Edits to a nanobody designed against Q54MT0

Target, the protein with UniProt accession Q54MT0: MRPISLRLHERPITQVLFNREGDLLFVAAKDKLVSLWYTTNGERIGSYQCGGVVYSIDVSQDSKYLITASADAKARVWDVSSGRQLDSTDFEVSARSIEFSQGDKQILVVTDQVMGCQAKIHVFDFDKDEVRKLNKSYTLPSPQCKITQATWGPLNKTIFASCEDGAVRIYCTEKRELIKTILDHNKLVTRIEWTKHRIMFMTCSKDGTAKLYDTKTLKLLRTFDTGRPINAAGISPLKPHVILGGGQSAESVTTTKVDASQFKVRFFHIVYGEELGGLIGHIGPVHSICFTPDGKTFATGGEEGLVQVNHLDESYFEFDDDLVYNPPVQH

Starting nanobody, numbered sequentially along the chain: QVQLVESGGGLVQPGGSLRLSCAASGFTFSKYAMTWVRQAPGKGPEWIAIIFSGGSTMYDDSTKGRFTISRDNAKNTLYLQMTSLKPEDTALYYCAKESWIYDSSGQYEFDWRGPGTQVTVSS

The two are predicted to dock like this:
């Protein structure tokens, strides 16, 4: 199926995100905008204007609230339908990552590390029925390095932080303490992605690998080595497939002939580790990948500001029919 | 070329009702979200309601329960049924095709709008 191209943003895409129903697509970018689109036809619905680069977004399960983290040191709460800002809170430095807890009772925010200010992981109560949506907060002990993302673990009992030193750090929400450090990457961890029901998670890294873990045991299950920086992963909720995207920005002194295959998104079977295929479409590094909850559509966002919406056809859903009957040879 | 023409405004007493219409041409109406906005004298535009191409609706809290947005795709017409009107509803009412930007300053930018229709609520 031919992708739908969304060409509103002229600055790097930072995040693409579907709502729970999969009918809405949110796009955050370095042009200070979050754009909102219909998934099925790519119709633009509206935009949300922030005061700085928008690094991270999330949407509530009922699709009524958008939260944004931006370079102007603010977290904002927006009414999705009206585009109206409902609340904001200020930090001392840029907000880099934001996420609703499962059930939308809390919001997780990461703030940047700069001279004189350590990176912080903030947890707010979210109260949709009050004028002040962002209430009562606490912070977790600083990992003393930059944090690229923080995300809620299963049942909101833990918080996982991906860090610039190659670590994934895991905190207990009840005790508010660091309980585990996983140091399996030798470069910055760019992203943590969850499988359906959070039984496994995947880390992406600038070291050119993505790593799959069992959530309960924290055992490393598989490493995907692409040979180039991985910025993002999309994990199918329907098939045992992952889409990996990334690449490094080229310097201005490189040749004018850029092979678009350098930035293709690549499909892998999660269990067997085999590459299933790839899609060419971006002319710069891919920074974000997201599936719809039904697994029938995914979106990619690139450095060049292009967003592609891919409605998957029957050939995708047949990728591993032969693999079920022909298990891989062990070494 | 996109054209939007609003009608149905007028003078009405508090608690009254009006039905606004927006005649659309120059695009495939049924494929686009449509929006009502209003602008009171000396104030910026204020979003009221949106109806998506699939028929789903969303409302601003200040008008929820009093205003109903609807569309007739066969007639290329957008409607706003207003009831329980208050003096605060006095404004010039516009329809818009799909696009809007809202920021913390309260400013909207709309791709397309017509001349608007005046609604005046006074006793």
């Amino acid at each position: 199926m031919r992708p739908i191209s969304l060409r509103l943003h002229e600055r790097p895409i930072t995040q693409v995100l579907f709502n729970r129903e999969g009918d809405l697509l949110f796009v955050a970018a370095k042009d200070k905008l979050v754009s909102l689109w219909y998934t099925t036809n790519g119709e633009r619905i509206g935009s949300y204007q922030c005061g700085g680069v928008v690094y991270s977004i999330d949407v509530s399960q009922d699709s009524k609230y958008l939260i944004t983290a931006s370079a102007d040191a603010k977290a904002r709460v927006w009414d999705v339908s009206s585009g109206r800002q409902l609340d904001s809170t200020d930090f001392e430095v840029s907000a880099r990552s934001i996420e609703f807890s499962q059930g939308d009772k809390q919001i997780l925010v990461v703030t940047d590390q700069v001279m004189g200010c350590q990176a912080k992981i903030h947890v707010f109560d979210f109260d949709k029925d009050e004028v002040r949506k962002l209430n009562k907060s606490y912070t977790l002990p600083s990992p003393q390095c930059k944090i690229t993302q923080a995300t809620w673990g299963p049942l909101n009992k833990t918080i996982f932080a991906s860090c610039e030193d190659g670590a994934v750090r895991i905190y207990c929400t009840e005790k508010r303490e660091l309980i585990k450090t996983i140091l399996d990457h030798n470069k910055l961890v760019t992203r943590i992605e969850w499988t359906k029901h959070r039984i496994m998670f995947m880390t992406c890294s600038k070291d050119g690998t993505a790593k799959l873990y069992d959530t309960k045991t924290l055992k490393l299950l598989r490493t995907f080595d692409t040979g180039r920086p991985i910025n993002a992963a999309g994990i199918s909720p329907l098939k045992p497939h992952v889409i990996l995207g990334g690449g490094q920005s080229a310097e201005s002194v490189t040749t004018t002939k850029v092979d678009a295959s350098q930035f293709k998104v690549r499909f892998f079977h999660i269990v067997y580790g085999e590459e299933l295929g790839g899609l060419i479409g971006h002319i710069g590094p891919v920074h974000s990948i997201c599936f719809t909850p039904d697994g029938k559509t995914f979106a990619t966002g690139g450095e060049e500001g292009l967003v592609q919406v891919n409605h998957l056809d029957e050939s995708y859903f047949e990728f591993d029919d032969d693999l079920v009957y022909n298990p891989p040879v062990q070494h | 070329q996109v054209q939007l023409v609003e009608s149905g405004g007028g003078l009405v007493q508090p608690g009254g009702s009006l039905r606004l219409s927006c005649a659309a041409s120059g695009f495939t109406f049924s494929k686009y979200a449509m929006t009502w906005v209003r602008q009171a004298p000396g104030k910026g535009p204020e979003w009221i309601a949106i109806i998506f191409s699939g028929g789903s609706t969303m409302y601003d809290d200040s008008t929820k329960g009093r205003f109903t947005i609807s569309r007739d795709n066969a007639k290329n017409t957008l409607y706003l049924q207003m009831t329980s009107l208050k003096p605060e509803d006095t404004a010039l009412y516009y329809c818009a095709k799909e696009s809007w930007i809202y920021d913390s300053s309260g400013q909207y930018e709309f791709d397309w709008r017509g001349p608007g229709t005046q609604v005046t609520v006074s006793s």

All structures and binding effects here are computed estimates that await experimental confirmation.

Round 1. Ser104 in the binder's CDR3 is changed to Pro. The starting design has no reliable pose on the target, so the serine has no assignable contacts. The variant should bind as poorly as the start, which remains the best design so far. Proline restricts the loop's backbone, but no pose emerges.

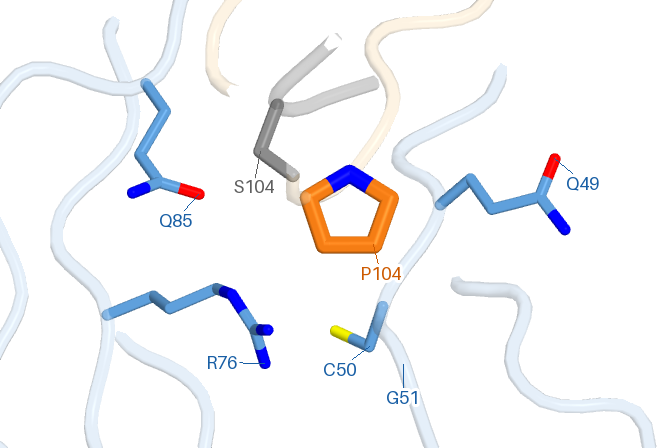
Ser104 to Pro near target Gln49, Cys50 and Gly51, with the old side chain gray, the new one orange and target residues blue. The close-ups each come from a single predicted structure, whose polar contacts are dashed; the description keeps to bonds found in a majority of the models.

Round 2. Ser104 to Glu is paired with Glu109 to Thr, both at CDR3 positions without defined contacts. The computed outcome is flat for binding, and neither edit is kept. Moving a negative charge along the loop leaves the binder's placement unresolved.

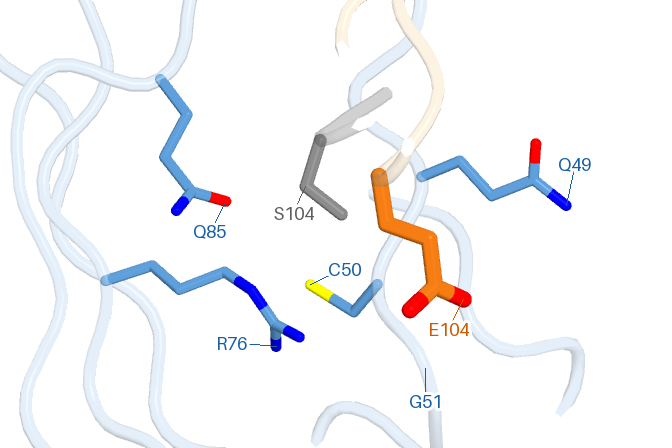
Ser104 to Glu near target Gln49, Cys50 and Arg76.

Round 3. Ser104 to Glu is made alone, again on the unplaced starting design. This is predicted to be a neutral change, leaving an equally poor binder, and it is dropped. There is still no dependable interface to interpret.

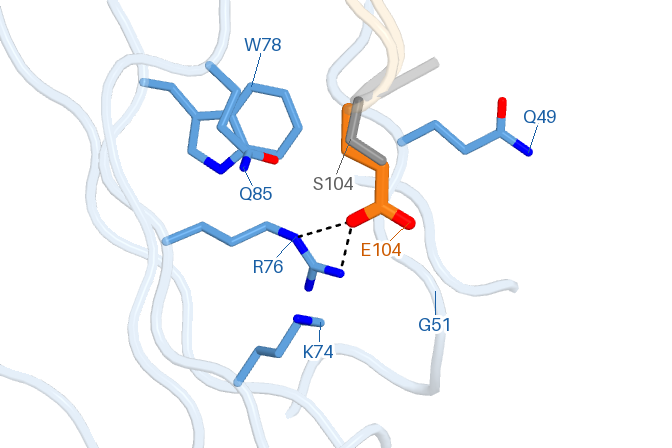
Ser104 to Glu near target Lys74, Arg76 and Trp78.

Round 4. Ile50 to Thr in CDR2 accompanies Ile101 to Thr in CDR3; neither isoleucine has an identifiable partner. With these edits, the binder likely ranks far above the start, and it becomes the best design so far. A defined pose appears, with Thr101 resting against Ser47 in a target strand and Thr50 making no persistent contact. Threonine keeps isoleucine's branched shape but is smaller and more polar, which may suit the approach to this strand. This round cannot separate the two edits.

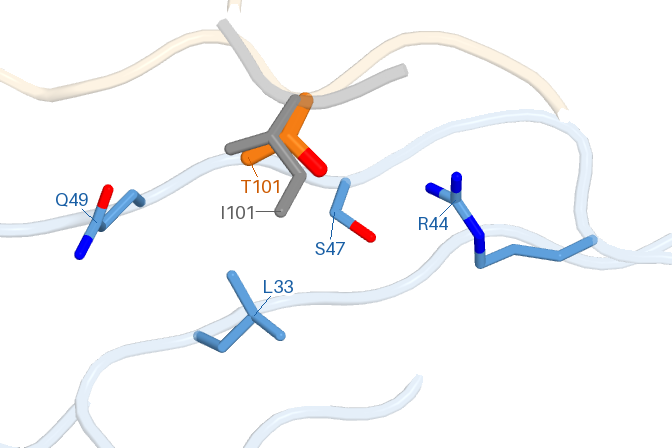
Ile101 to Thr near target Leu33, Arg44, Ser47 and Gln49.

Round 5. The edits are Tyr32 to His in CDR1, with Trp100 to Glu and Thr101 to Ser in CDR3. Tyr32 grazes target Glu43, and Thr101 meets target Ser47. Trp100 lies against target Gly46, Ser47, Tyr48, Ser82 and Gly83, while its backbone hydrogen-bonds to Arg44 and to the Ser47 backbone. The variant is expected to bind far less tightly than the best design so far and is discarded. The defined pose is lost. A plausible cause is that a charged glutamate cannot cover the surface occupied by the broad indole ring, although the other edits may contribute.

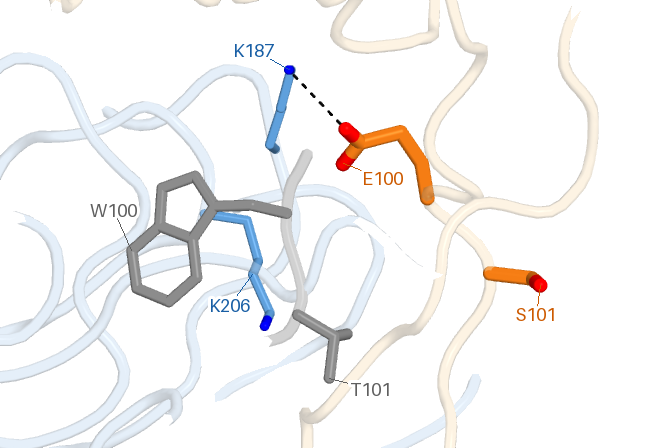
Trp100 to Glu and Thr101 to Ser, with the old binder laid onto the new pose, near target Lys187 and Lys206.

Round 6. CDR3 receives Thr101 to Ile, Asp103 to Asn, Ser104 to Pro, Glu109 to Thr and Trp112 to Tyr. Beforehand, Thr101 touches target Ser47, and Trp112 has no regular partner. Target Gln49 lies against Asp103, shares a backbone hydrogen bond with Ser104 and brushes Glu109. The computed outcome is slightly positive for binding, and all five edits enter the best design so far. Ile101 still meets Ser47, Asn103 only grazes Gln49, and Thr109 and Tyr112 make no lasting contact. Pro104 loses the backbone bond but nestles against target Gln49 and Cys50. That packing may offset the loss, but no single edit can be credited.

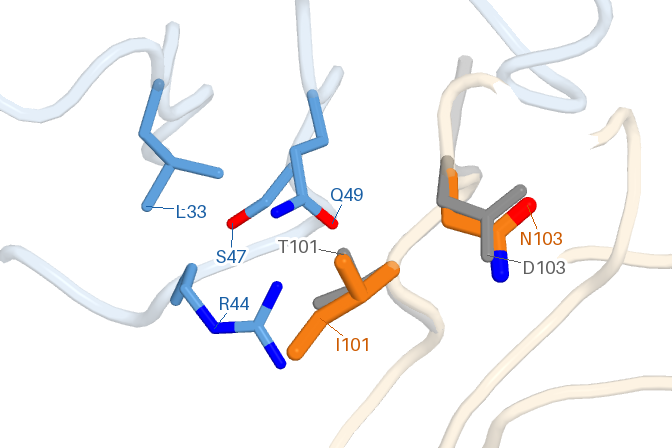
Thr101 to Ile and Asp103 to Asn near target Ser47 and Gln49.

Round 7. The binder's Ile101, which sits against target Ser47, is changed to Tyr. The variant is predicted to be a far worse binder and is not kept. It no longer adopts a reliable pose. Since both threonine and isoleucine fit here, the aromatic ring is probably too large for the space beside the target strand.

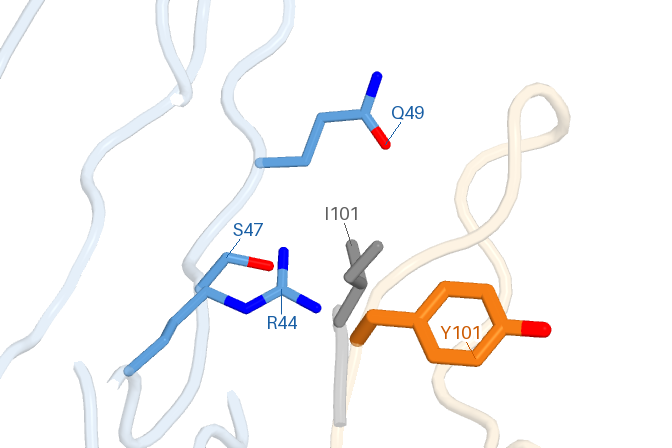
Ile101 to Tyr near target Arg44, Ser47 and Gln49.

Round 8. Ser99 to Thr and Asp111 to Glu are made in CDR3. Ser99 hydrogen-bonds through its backbone to target Arg44 and through its hydroxyl to the backbone of target Ile45; Asp111 has no stable contact. The prediction, with some doubt, ranks the variant below the best design so far, and it is set aside. Thr99 keeps both bonds and adds packing against the same residues, while Glu111 finds no partner. Elsewhere, binder Tyr108 gains packing against target Arg84, and binder Ala33 loses its backbone hydrogen bond to target Glu43. The added methyl group may shift the binder a little, but the cause is unclear.

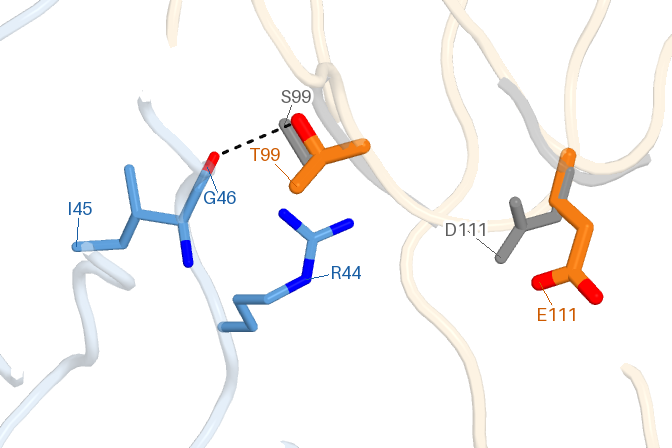
Ser99 to Thr and Asp111 to Glu, shown with target Arg44, Ile45 and Gly46.

Round 9. Ile101 to Thr is combined with Asp111 to Glu. Ile101 contacts target Ser47, whereas Asp111 does not consistently reach the target. The variant is expected to bind slightly more tightly and becomes the best design so far. Thr101 retains the Ser47 contact, Glu111 remains unengaged, and the bond from binder Ala33 to target Glu43 is again lost. These contacts do not explain the small gain.

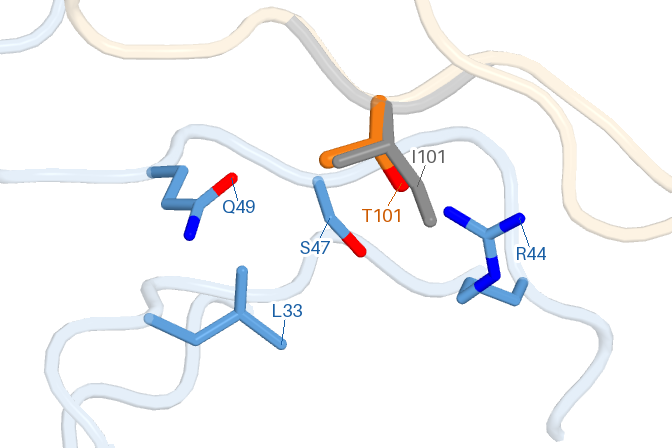
Ile101 to Thr beside target Ser47, with Leu33, Arg44 and Gln49.

Round 10. Ser99 to Thr is paired with Glu111 to Tyr. Ser99 holds its two bonds to target Arg44 and Ile45, and Glu111 has no regular contact. The computed outcome is strongly negative for binding relative to the best design so far, and both edits are dropped. The binder cannot be placed reliably. Because Thr99 allows a pose in round 8, the bulky Tyr111 is the likelier cause, alone or in combination.

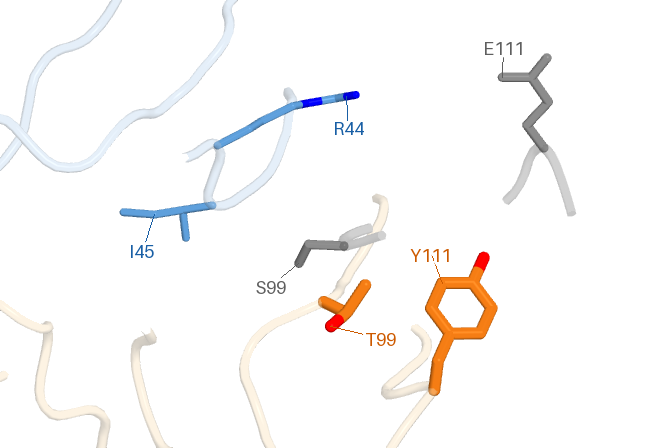
Ser99 to Thr and Glu111 to Tyr, shown with target Arg44 and Ile45.

Round 11. Ser99 to Thr now accompanies Glu111 to Asp; of the old residues, only the serine engages the target, at Arg44 and Ile45. The change is predicted to be about neutral, so the best design so far stands. Thr99 preserves both hydrogen bonds and adds packing, Asp111 makes no persistent contact, and binder Ala33 regains its bond to target Glu43. The extra contacts bring no evident benefit.

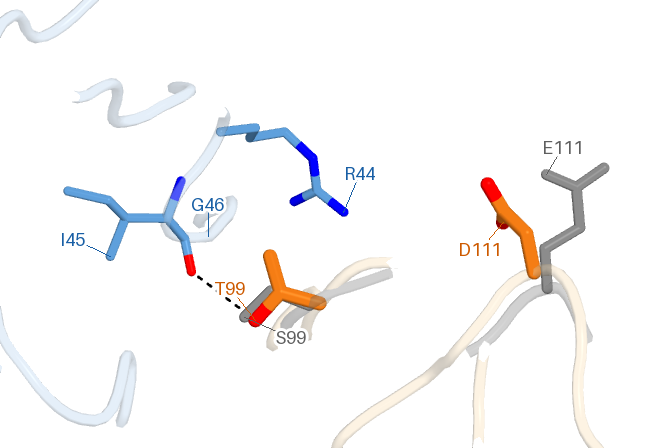
Ser99 to Thr and Glu111 to Asp, shown with target Arg44, Ile45 and Gly46.

Round 12. Thr50 to Ile joins Ser99 to Thr and Glu111 to Asp. Thr50 and Glu111 lack stable contacts, while Ser99 bonds to target Arg44 and Ile45. With these edits, the binder is predicted to rank below the best design so far, and none is kept. Ile50 grazes target Ile45, Thr99 adds a side-chain hydrogen bond to Arg44, and Asp111 stays unengaged. Binder Trp47 gains a bond to the target's Ser82 backbone, and Thr99 and Trp100 press against Ile45. At target Arg84, however, the salt bridge from binder Asp60 disappears, and Tyr108 trades a hydrogen bond for packing. Only Ile50 distinguishes this variant from round 11, suggesting that its larger side chain displaces the binder at the expense of these polar contacts.

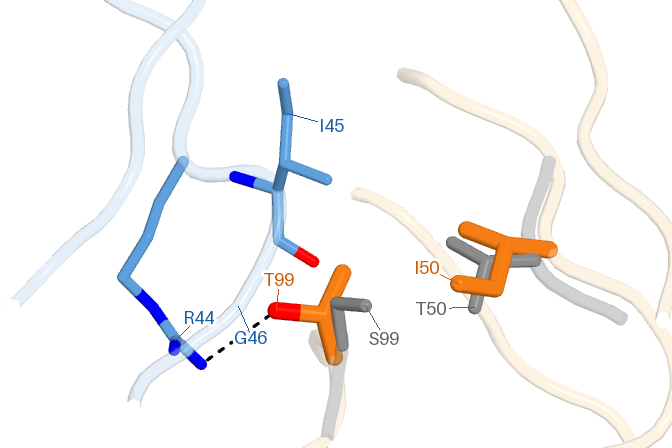
Ser99 to Thr and Thr50 to Ile near target Arg44, Ile45 and Gly46.

Round 13. The edits are Ser99 to Thr, Thr101 to Ile and Glu111 to Gln. Ser99 bonds to target Arg44 and Ile45, Thr101 touches target Ser47, and Glu111 has no partner. The variant is expected to bind about as well as the best design so far, which is retained. Thr99 behaves as in round 11, Ile101 meets Ser47, and Gln111 makes no lasting contact. Binder Ala33 recovers its bond to target Glu43 while Tyr108 loses its bond to target Arg84, and these changes may balance. A negative charge at position 111 appears dispensable.

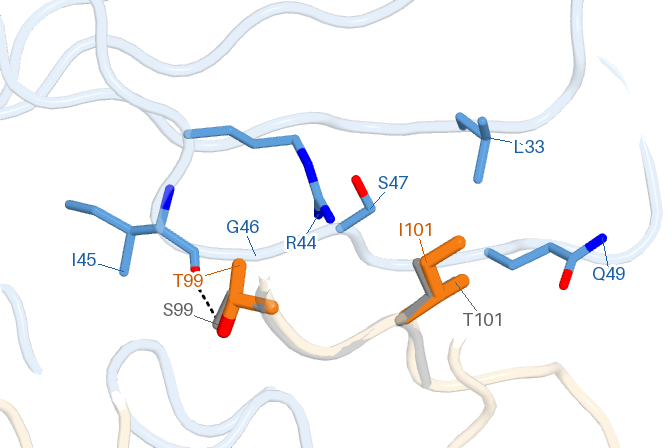
Ser99 to Thr and Thr101 to Ile near target Arg44, Ile45 and Ser47.

Round 14. Ser99 to Val is made with Glu111 to Asp, replacing the serine bonded to target Arg44 and Ile45 and the unengaged glutamate. The computed outcome is probably negative for binding, and the best design so far is unchanged. Val99 lies against target Arg44, Ile45 and Gly46 but makes neither hydrogen bond, and binder Trp100 also loses its backbone bond to Arg44. Asp111 still has no partner. This variant differs from round 11 only by a methyl group in place of threonine's hydroxyl, which suggests that the hydroxyl helps anchor the loop.

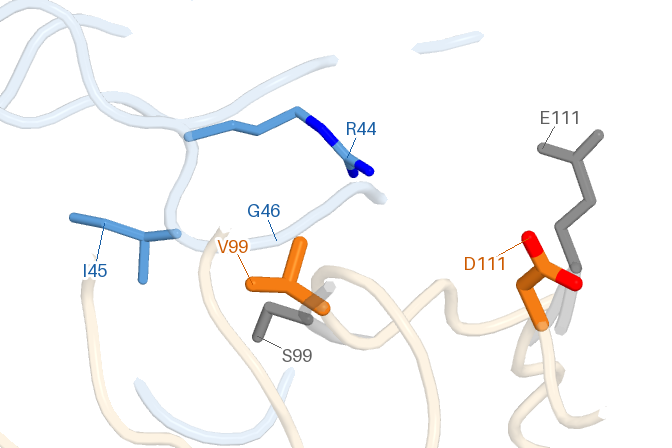
Ser99 to Val and Glu111 to Asp, shown with target Arg44, Ile45 and Gly46.

The best design overall comes from round 9 and is predicted to bind far better than the start, with a confidently modelled interface. It carries Ile50 to Thr, Ile101 to Thr, Asp103 to Asn, Ser104 to Pro, Glu109 to Thr, Asp111 to Glu and Trp112 to Tyr.

Final sequence: QVQLVESGGGLVQPGGSLRLSCAASGFTFSKYAMTWVRQAPGKGPEWIATIFSGGSTMYDDSTKGRFTISRDNAKNTLYLQMTSLKPEDTALYYCAKESWTYNPSGQYTFEYRGPGTQVTVSS

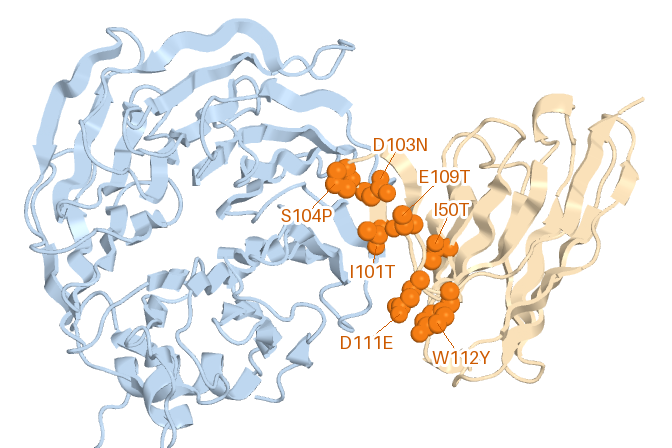
The final complex, with the target pale blue, the binder pale orange and side chains that differ from the start as orange spheres.

The predictions favor a CDR3 that runs along the target strand from Ile45 to Gln49. Binder Trp100 and Tyr102 pair with its backbone and also contact the target loop around Gly83, while Pro104 meets target Gln49 and Cys50. In CDR2, Phe52 and Met58 supply hydrophobic packing around target Ile45, and Ser53 hydrogen-bonds to target Glu43. Binder Trp47 and Tyr108 cover target Ser82, and Tyr108 and the acidic Asp60 hold target Arg84.

Around this core, the predictions favor a small hydroxyl-bearing residue at binder position 99, a compact threonine or isoleucine at 101, and threonine over isoleucine at 50. Position 111 tolerates aspartate, glutamate or glutamine. They disfavor tyrosine at 101 and, less certainly, tyrosine at 111, valine at 99 and glutamate in place of Trp100.